Target, an HTH cro/C1-type domain-containing protein from Bacteroidota: MVTIGQTLQKLRESNGVSGSSIAKAAGLSTATYYNVERGYKEASFIVIFRICRFYEISLHEFADIVTPAELERPELTSIRFMEKRKAKLLRLLQEGTSSEGGTP

Starting nanobody, numbered sequentially along the chain: QVQLQESGGGLVQAGGSLRLSCAASAAILIFLRVGWYRQAPGKERAAAAAAWGGRTRYAADSVKGRFTISRDNAKNTVYLQMNSLKPEDTAVYYCAARQFVSREYDYWGQGTQVTVSS

All structures and binding effects described here were predicted by computation, and none was measured.

## Mutant 1

R33I with R57T was predicted to diminish binding sharply relative to the parent, at this point the starting design. Binder R57, in CDR2, had formed salt bridges with target E61 and D64, while R33, in CDR1, only grazed target T103. The mutant could not be placed reliably on the target. Losing two positive charges near an acidic patch may have mattered, but neither mutation was tested alone.

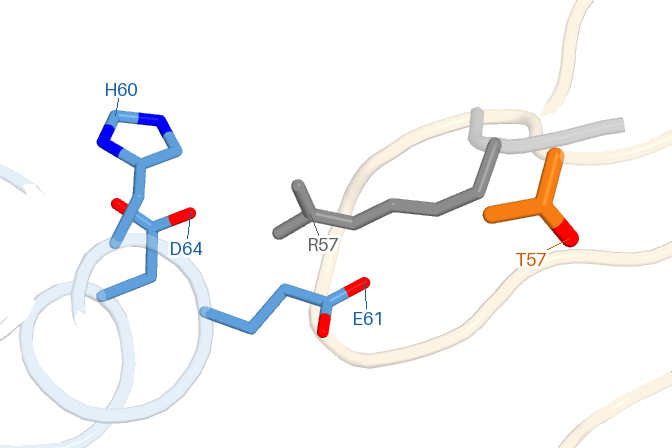
R57T near target H60, E61 and D64, with the old side chain in gray, the new one in orange and target residues in blue. In every panel, a dashed line is a polar contact in that particular model; a bond that most other predictions lack is treated as absent in the text.

## Mutant 2

A50V and R57N, both in CDR2, were predicted to be harmless, and the parent was kept. Binder A50 had touched target P104, but neither new residue held a lasting contact. The nanobody settled differently, with its L32 leaving target S14 and its R33 gaining a salt bridge to target E61 and a hydrogen bond to the E56 backbone. One arginine may have covered for the other, which was impossible in mutant 1.

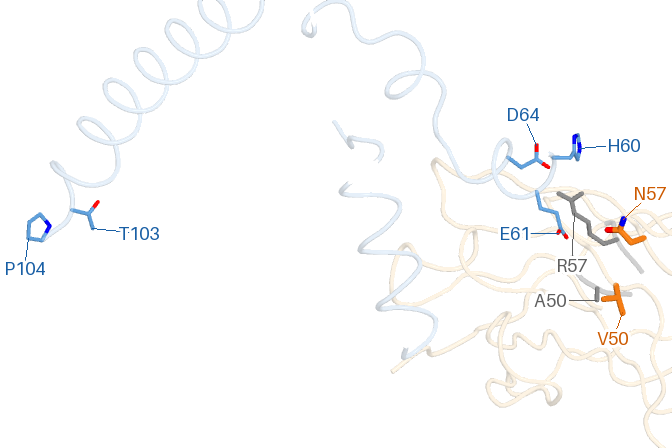
R57N and A50V with target H60, E61, D64, T103 and P104.

## Mutant 3

The CDR2 pair A50E and W52I gave a better predicted binder, which became the parent. Binder W52 had hydrogen-bonded to target E61 and leaned against it. Isoleucine gave up the bond but touched both E61 and the nonpolar target I57, perhaps a better fit for a compact aliphatic group. Position 50 lost contact with target P104. At target D64, binder R57 lost its salt bridge, while framework R71 gained a hydrogen bond to the backbone.

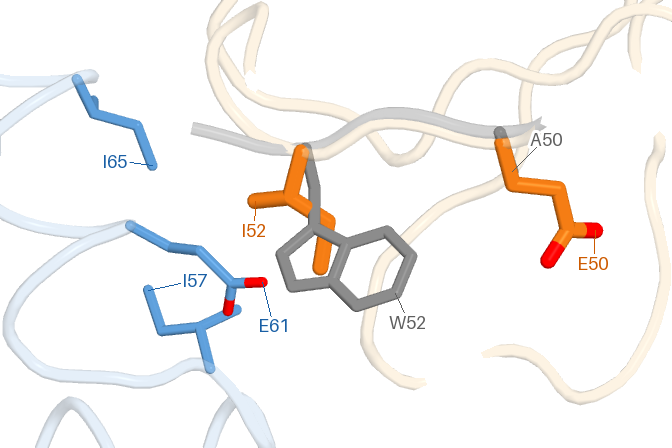
W52I and A50E with target I57, E61 and I65, the old binder overlaid on the new pose.

## Mutant 4

I52L, G53L and F100S together were expected to reduce affinity greatly and were dropped. In the parent, CDR3 residue F100 had covered target L11, N15, Y55, I57 and I65, a mostly nonpolar surface that a small, polar serine would fill poorly. The other mutations reshaped CDR2 beside target E61 and I65. No dependable complex emerged, and the blame could not be divided.

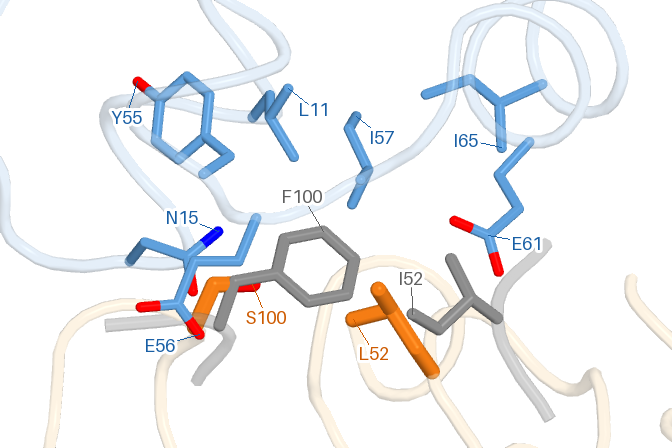
F100S and I52L with target L11, N15, Y55, I57, E61 and I65.

## Mutant 5

Combining I28T, R55L and F100L was predicted to boost binding, and all three were carried forward. In CDR2, L55 traded a salt bridge with target D64 for contact along H60, E61 and D64, and binder R71 took up a salt bridge to D64. Binder L100 kept the backbone hydrogen bond to target N15 and still touched Y55 and I57, though no longer L11 or I65. In CDR1, T28 lost contact with target S14. The rearrangement around D64 offered a plausible, unproven source of the gain.

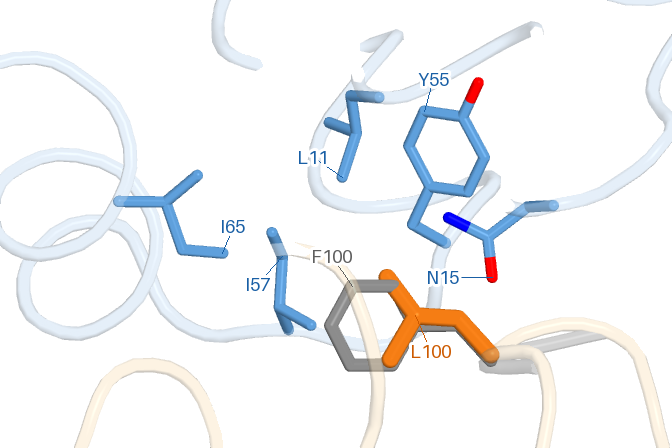
F100L with target L11, N15, Y55, I57 and I65.

## Mutant 6

F31W, L32I and L100F made a much poorer predicted binder, so the parent stayed. In CDR1, W31 kept the phenylalanine's contacts with target K10, L11, S14, N15 and I65 and added T7. Binder I32 still touched target S14, and F100 regained target L11. The contacts did not explain the loss, although two enlarged side chains beside L11 might have crowded each other.

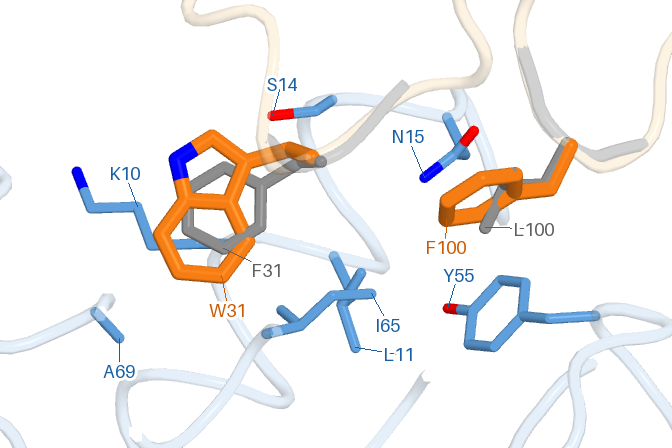
F31W and L100F with target K10, L11, S14, N15, Y55 and I65.

## Mutant 7

F31L plus L55F was predicted to be harmful and was set aside. Binder L31 still met target K10, L11 and S14 but fell short of I65. Binder F55 touched the same target residues as the leucine had, yet binder R71 lost both its salt bridge and its hydrogen bond to target D64. Either the shorter reach at 31 or the disturbance at D64 could have been responsible.

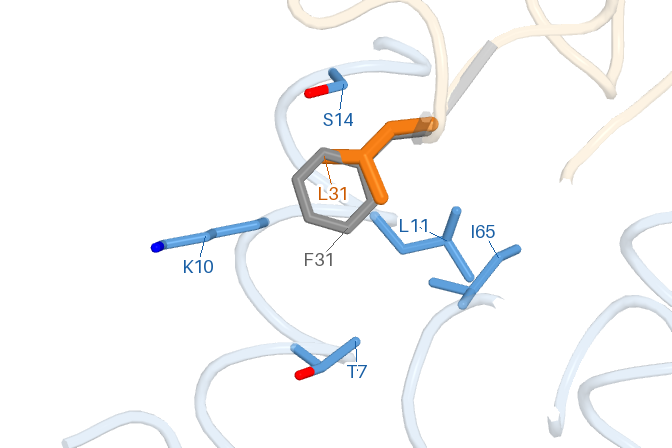
F31L with target T7, K10, L11, S14 and I65.

## Mutant 8

I30S, F31Y and L100M were expected to reduce affinity, and none was kept. Binder position 30, in CDR1, only brushed target I65 before and after. Binder Y31 and M100 reproduced their predecessors' contacts, and R33 even gained a hydrogen bond to the target Y55 backbone. The contacts offered no explanation, though a tyrosine hydroxyl can be costly to bury near nonpolar residues such as target L11 and I65.

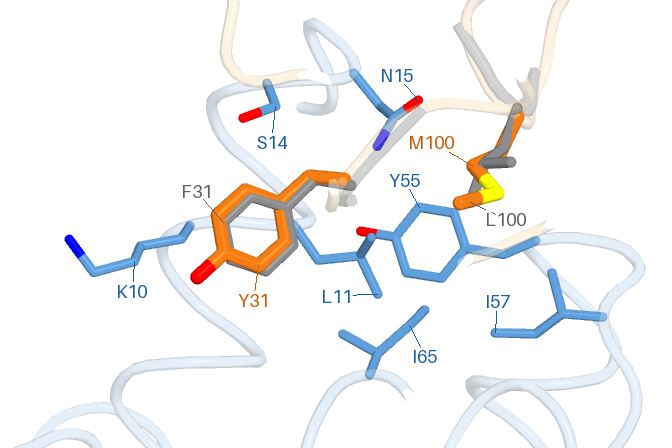
F31Y and L100M with target K10, L11, S14, N15, Y55, I57 and I65.

## Mutant 9

With F31Q, L32Y and V101Y, binding was predicted to diminish severely, and the parent was retained. The mutant had no trustworthy placement. Glutamine removed the binder's ring from target L11 and I65, and tyrosine added bulk beside target S14. In CDR3, V101 had nestled against target V17, F54 and Y55, where a tyrosine may have been too large.

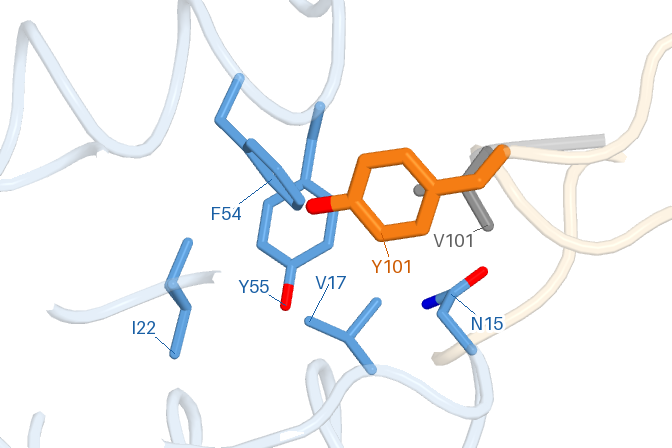
V101Y with target N15, V17, I22, F54 and Y55, the mutant overlaid on the parent's pose.

## Mutant 10

L32Y, G53L and Q99T yielded a poorer predicted binder, which was discarded. Binder Y32 gained a hydrogen bond to the target S14 backbone, while T99, in CDR3, lost one. Binder G53 had only skimmed the target, whereas leucine reached its I57, E61 and I65. However, binder L55 left target D64, and binder R57 and R71 lost hydrogen bonds to the backbone of target E56 and D64, respectively. The added side chain may have wedged its neighbors away.

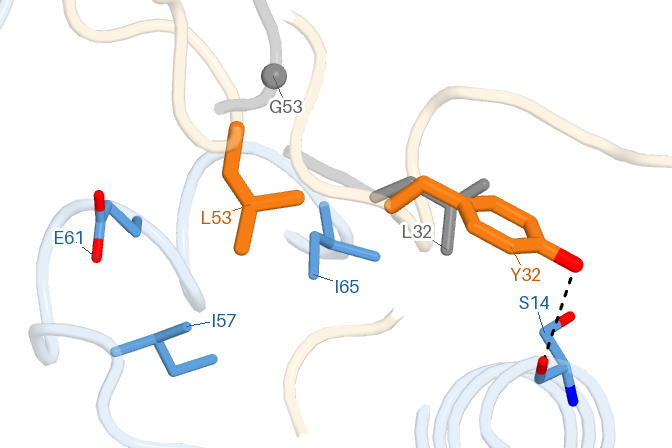
G53L and L32Y with target S14, I57, E61 and I65, the old binder overlaid on the new pose.

## Mutant 11

The set G53M, L55F and L100I was predicted to be very harmful and went no further. Binder M53 reached target L11, I57, E61 and I65, and F55 kept the leucine's partners. Against that, binder I100 lost target I57, I52 lost target E61, V101 lost target Y55, and R71 lost its hydrogen bond to target D64. Bulk at 53 again coincided with losses elsewhere, although branching near the backbone at 100 could also have hurt.

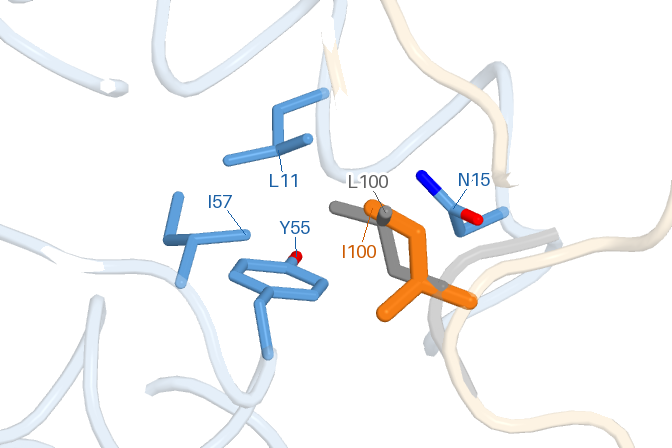
L100I with target L11, N15, Y55 and I57.

## Mutant 12

F31E, I52V and L100S were expected to reduce affinity drastically and were not adopted. No credible bound arrangement was found. Binder position 31 now brought a charge to the site by target L11 and I65, position 100 brought a small polar group to target Y55 and I57, and position 52 was shortened beside target E61. The combined loss of nonpolar surface was a likely cause.

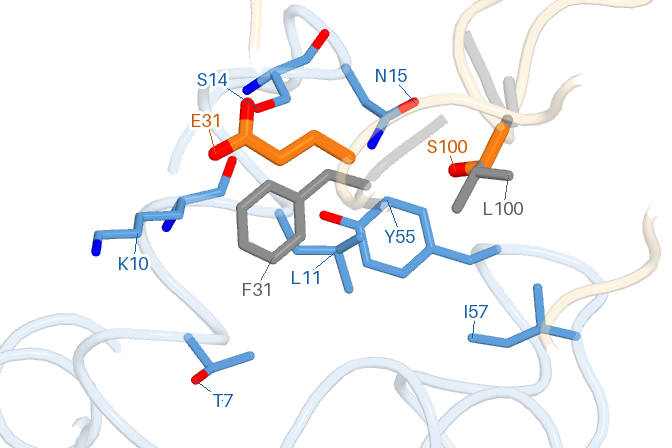
F31E and L100S with target T7, K10, L11, S14, N15, Y55 and I57, the mutant overlaid on the parent's pose.

## Mutant 13

Q99R and D106E, both in CDR3, left predicted binding essentially unchanged, and the parent stood. Binder R99 still lay against target N15 but lacked the glutamine's hydrogen bond to the target S14 backbone, which suggested that this bond was dispensable. Neither acidic residue at binder position 106 engaged the target consistently.

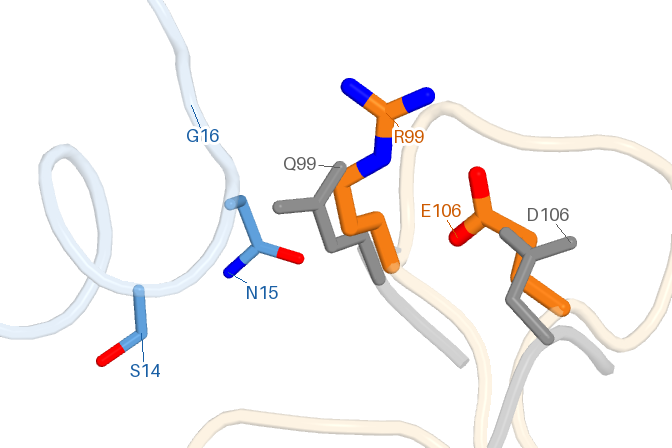
Q99R and D106E with target S14, N15 and G16.

## Mutant 14

G53L paired with L100N gave a far poorer predicted binder and was rejected. Binder N100 added a hydrogen bond to target N15 but lost target I57. Binder L53 met target E61 and I65, and R71 also reached I65. Meanwhile, binder F31, L55 and V101 lost target S14, H60 and V17, respectively. The extra polar bond apparently could not offset looser packing across all three loops.

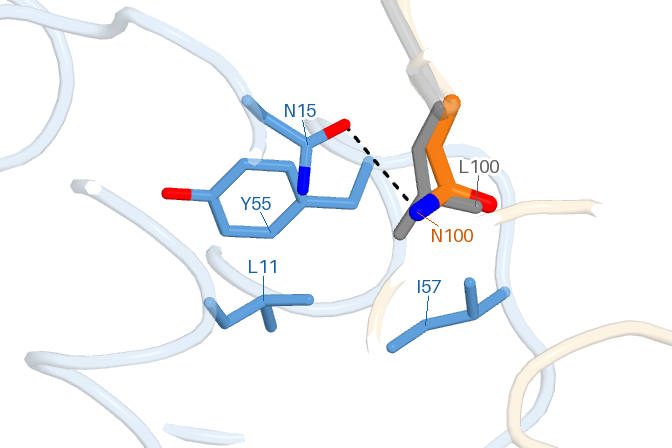
L100N with target L11, N15, Y55 and I57.

## Mutant 15

L32I and L100G were predicted to diminish binding strongly, so neither was retained. The complex could not be modelled with confidence. Glycine removed the binder side chain that had rested on target N15, Y55 and I57, and probably made CDR3 more flexible. Still, L32I, beside target S14, had also appeared in mutant 6 and could have contributed.

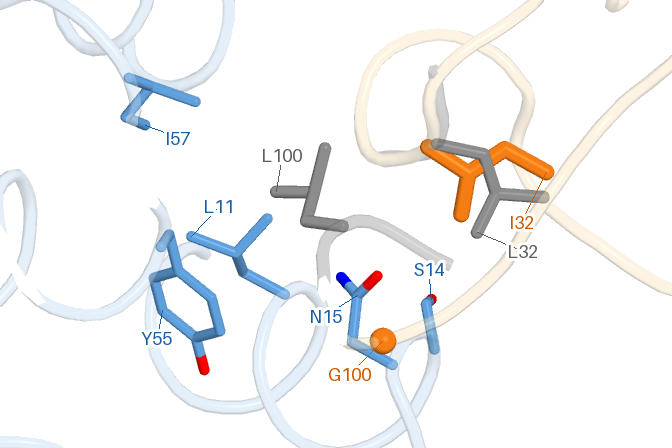
L100G and L32I with target L11, S14, N15, Y55 and I57, the mutant overlaid on the parent's pose.

## Mutant 16

L55R, Q99R and L100F were predicted to be harmless overall and did not displace the parent. Binder R55 made no persistent contact, R71 lost both bonds to target D64, and R99 stayed against target N15. Binder F100 recovered target L11 and I65, perhaps balancing the losses. Phenylalanine was thus tolerable at 100, which pointed to the CDR1 mutations, or their combination with it, as the trouble in mutant 6.

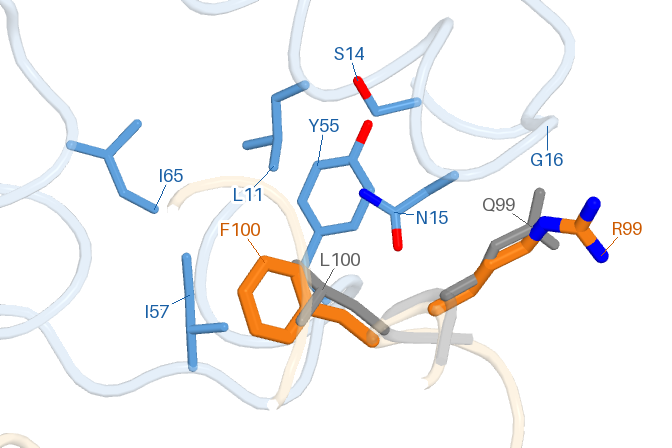
L100F and Q99R with target L11, S14, N15, G16, Y55, I57 and I65.

## Mutant 17

F31N with V101T was expected to reduce affinity substantially, and the parent remained. The mutant found no convincing position on the target. Asparagine replaced the binder ring spanning target K10, L11, S14 and I65, while threonine, though shaped like valine, introduced a hydroxyl beside target V17, F54 and Y55. Both put polar groups at largely nonpolar sites, and either might have been costly.

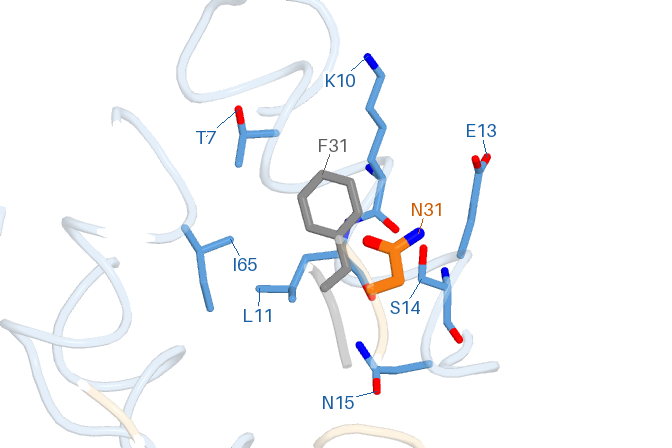
F31N with target T7, K10, L11, E13, S14, N15 and I65, the mutant overlaid on the parent's pose.

## Mutant 18

E50A, Q99R and D106E were predicted to be helpful, and this mutant became the parent. Binder R99 again touched target N15 without the bond to S14, and positions 50 and 106 had no stable contacts before or after. Because mutant 13 differed only in retaining E50, the gain could be traced to E50A in this background. Contacts did not show why, but removing a negative charge from the CDR2 side, which faced acidic target residues, may have helped. It also suggested that W52I had driven the gain in mutant 3.

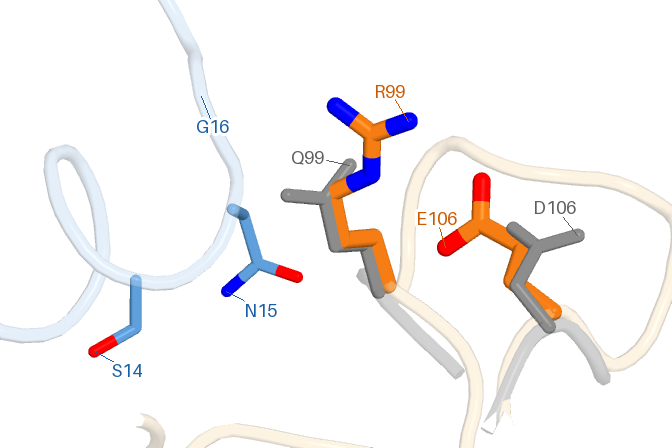
Q99R and D106E with target S14, N15 and G16.

## Mutant 19

L32F and R57I produced a poorer predicted binder and were not kept. Binder F32 still touched target S14. Binder I57 lay against target E61 but could not make the arginine's salt bridge to it or its hydrogen bond to the target E56 backbone. The nanobody moved, with its I52 sliding from target I57 to I65 and its R71 losing the hydrogen bond to target D64. Unlike in mutant 2, no replacement salt bridge appeared, which may explain the different outcome.

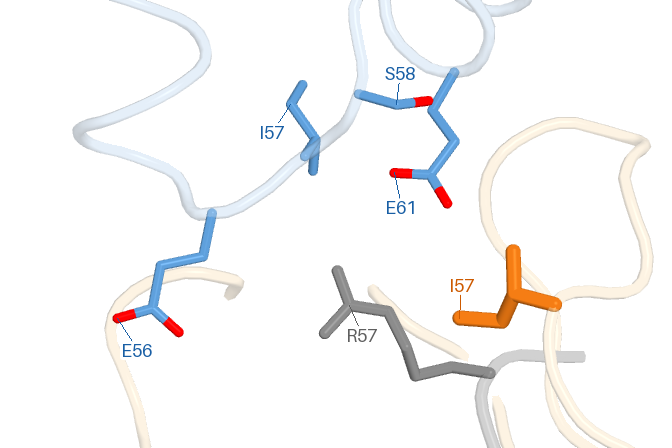
R57I with target E56, I57, S58 and E61.

## The overall best design

Mutant 18 was the best design, a far better predicted binder than the start, with a confidently modelled interface. It carried I28T, W52I, R55L, Q99R, F100L and D106E, with position 50 back at alanine.

Final sequence: QVQLQESGGGLVQAGGSLRLSCAASAATLIFLRVGWYRQAPGKERAAAAAAIGGLTRYAADSVKGRFTISRDNAKNTVYLQMNSLKPEDTAVYYCAARRLVSREYEYWGQGTQVTVSS

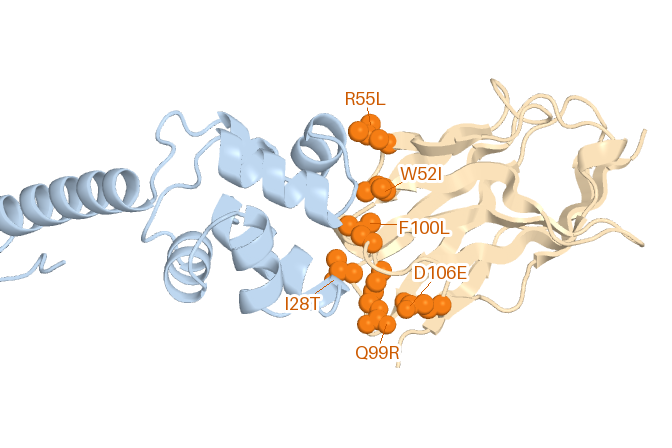
The final complex, with the target in pale blue, the binder in pale orange and side chains that differ from the start as orange spheres.

## What the predictions favored

The predictions favored nonpolar side chains around target N15, which was held by hydrogen bonds from the backbone of binder residues 31 and 100. The best design had phenylalanine at 31, against target K10, L11, S14 and I65, flanked by I30 and L32. Position 100 accepted leucine or phenylalanine against target Y55 and I57, and valine at 101 met target V17, F54 and Y55. Every mutant that replaced binder F31, L32 or V101, or put a polar residue or glycine at 100, was a poorer predicted binder, although each carried other mutations too.

Toward the target's acidic side, the predictions favored aliphatic I52 and L55 in the binder, plus arginines able to pair with target E61 and D64, supplied by R57 and R71. Binder G54 added a backbone hydrogen bond to D64. Position 99 tolerated glutamine or arginine beside target N15.

The predictions argued against glutamate at binder position 50 and, less directly, against bulk in place of G53, phenylalanine at 55, and removing R57 without another partner for target E61. Additional contacts alone did not reliably signal stronger predicted binding, particularly when neighboring residues lost theirs.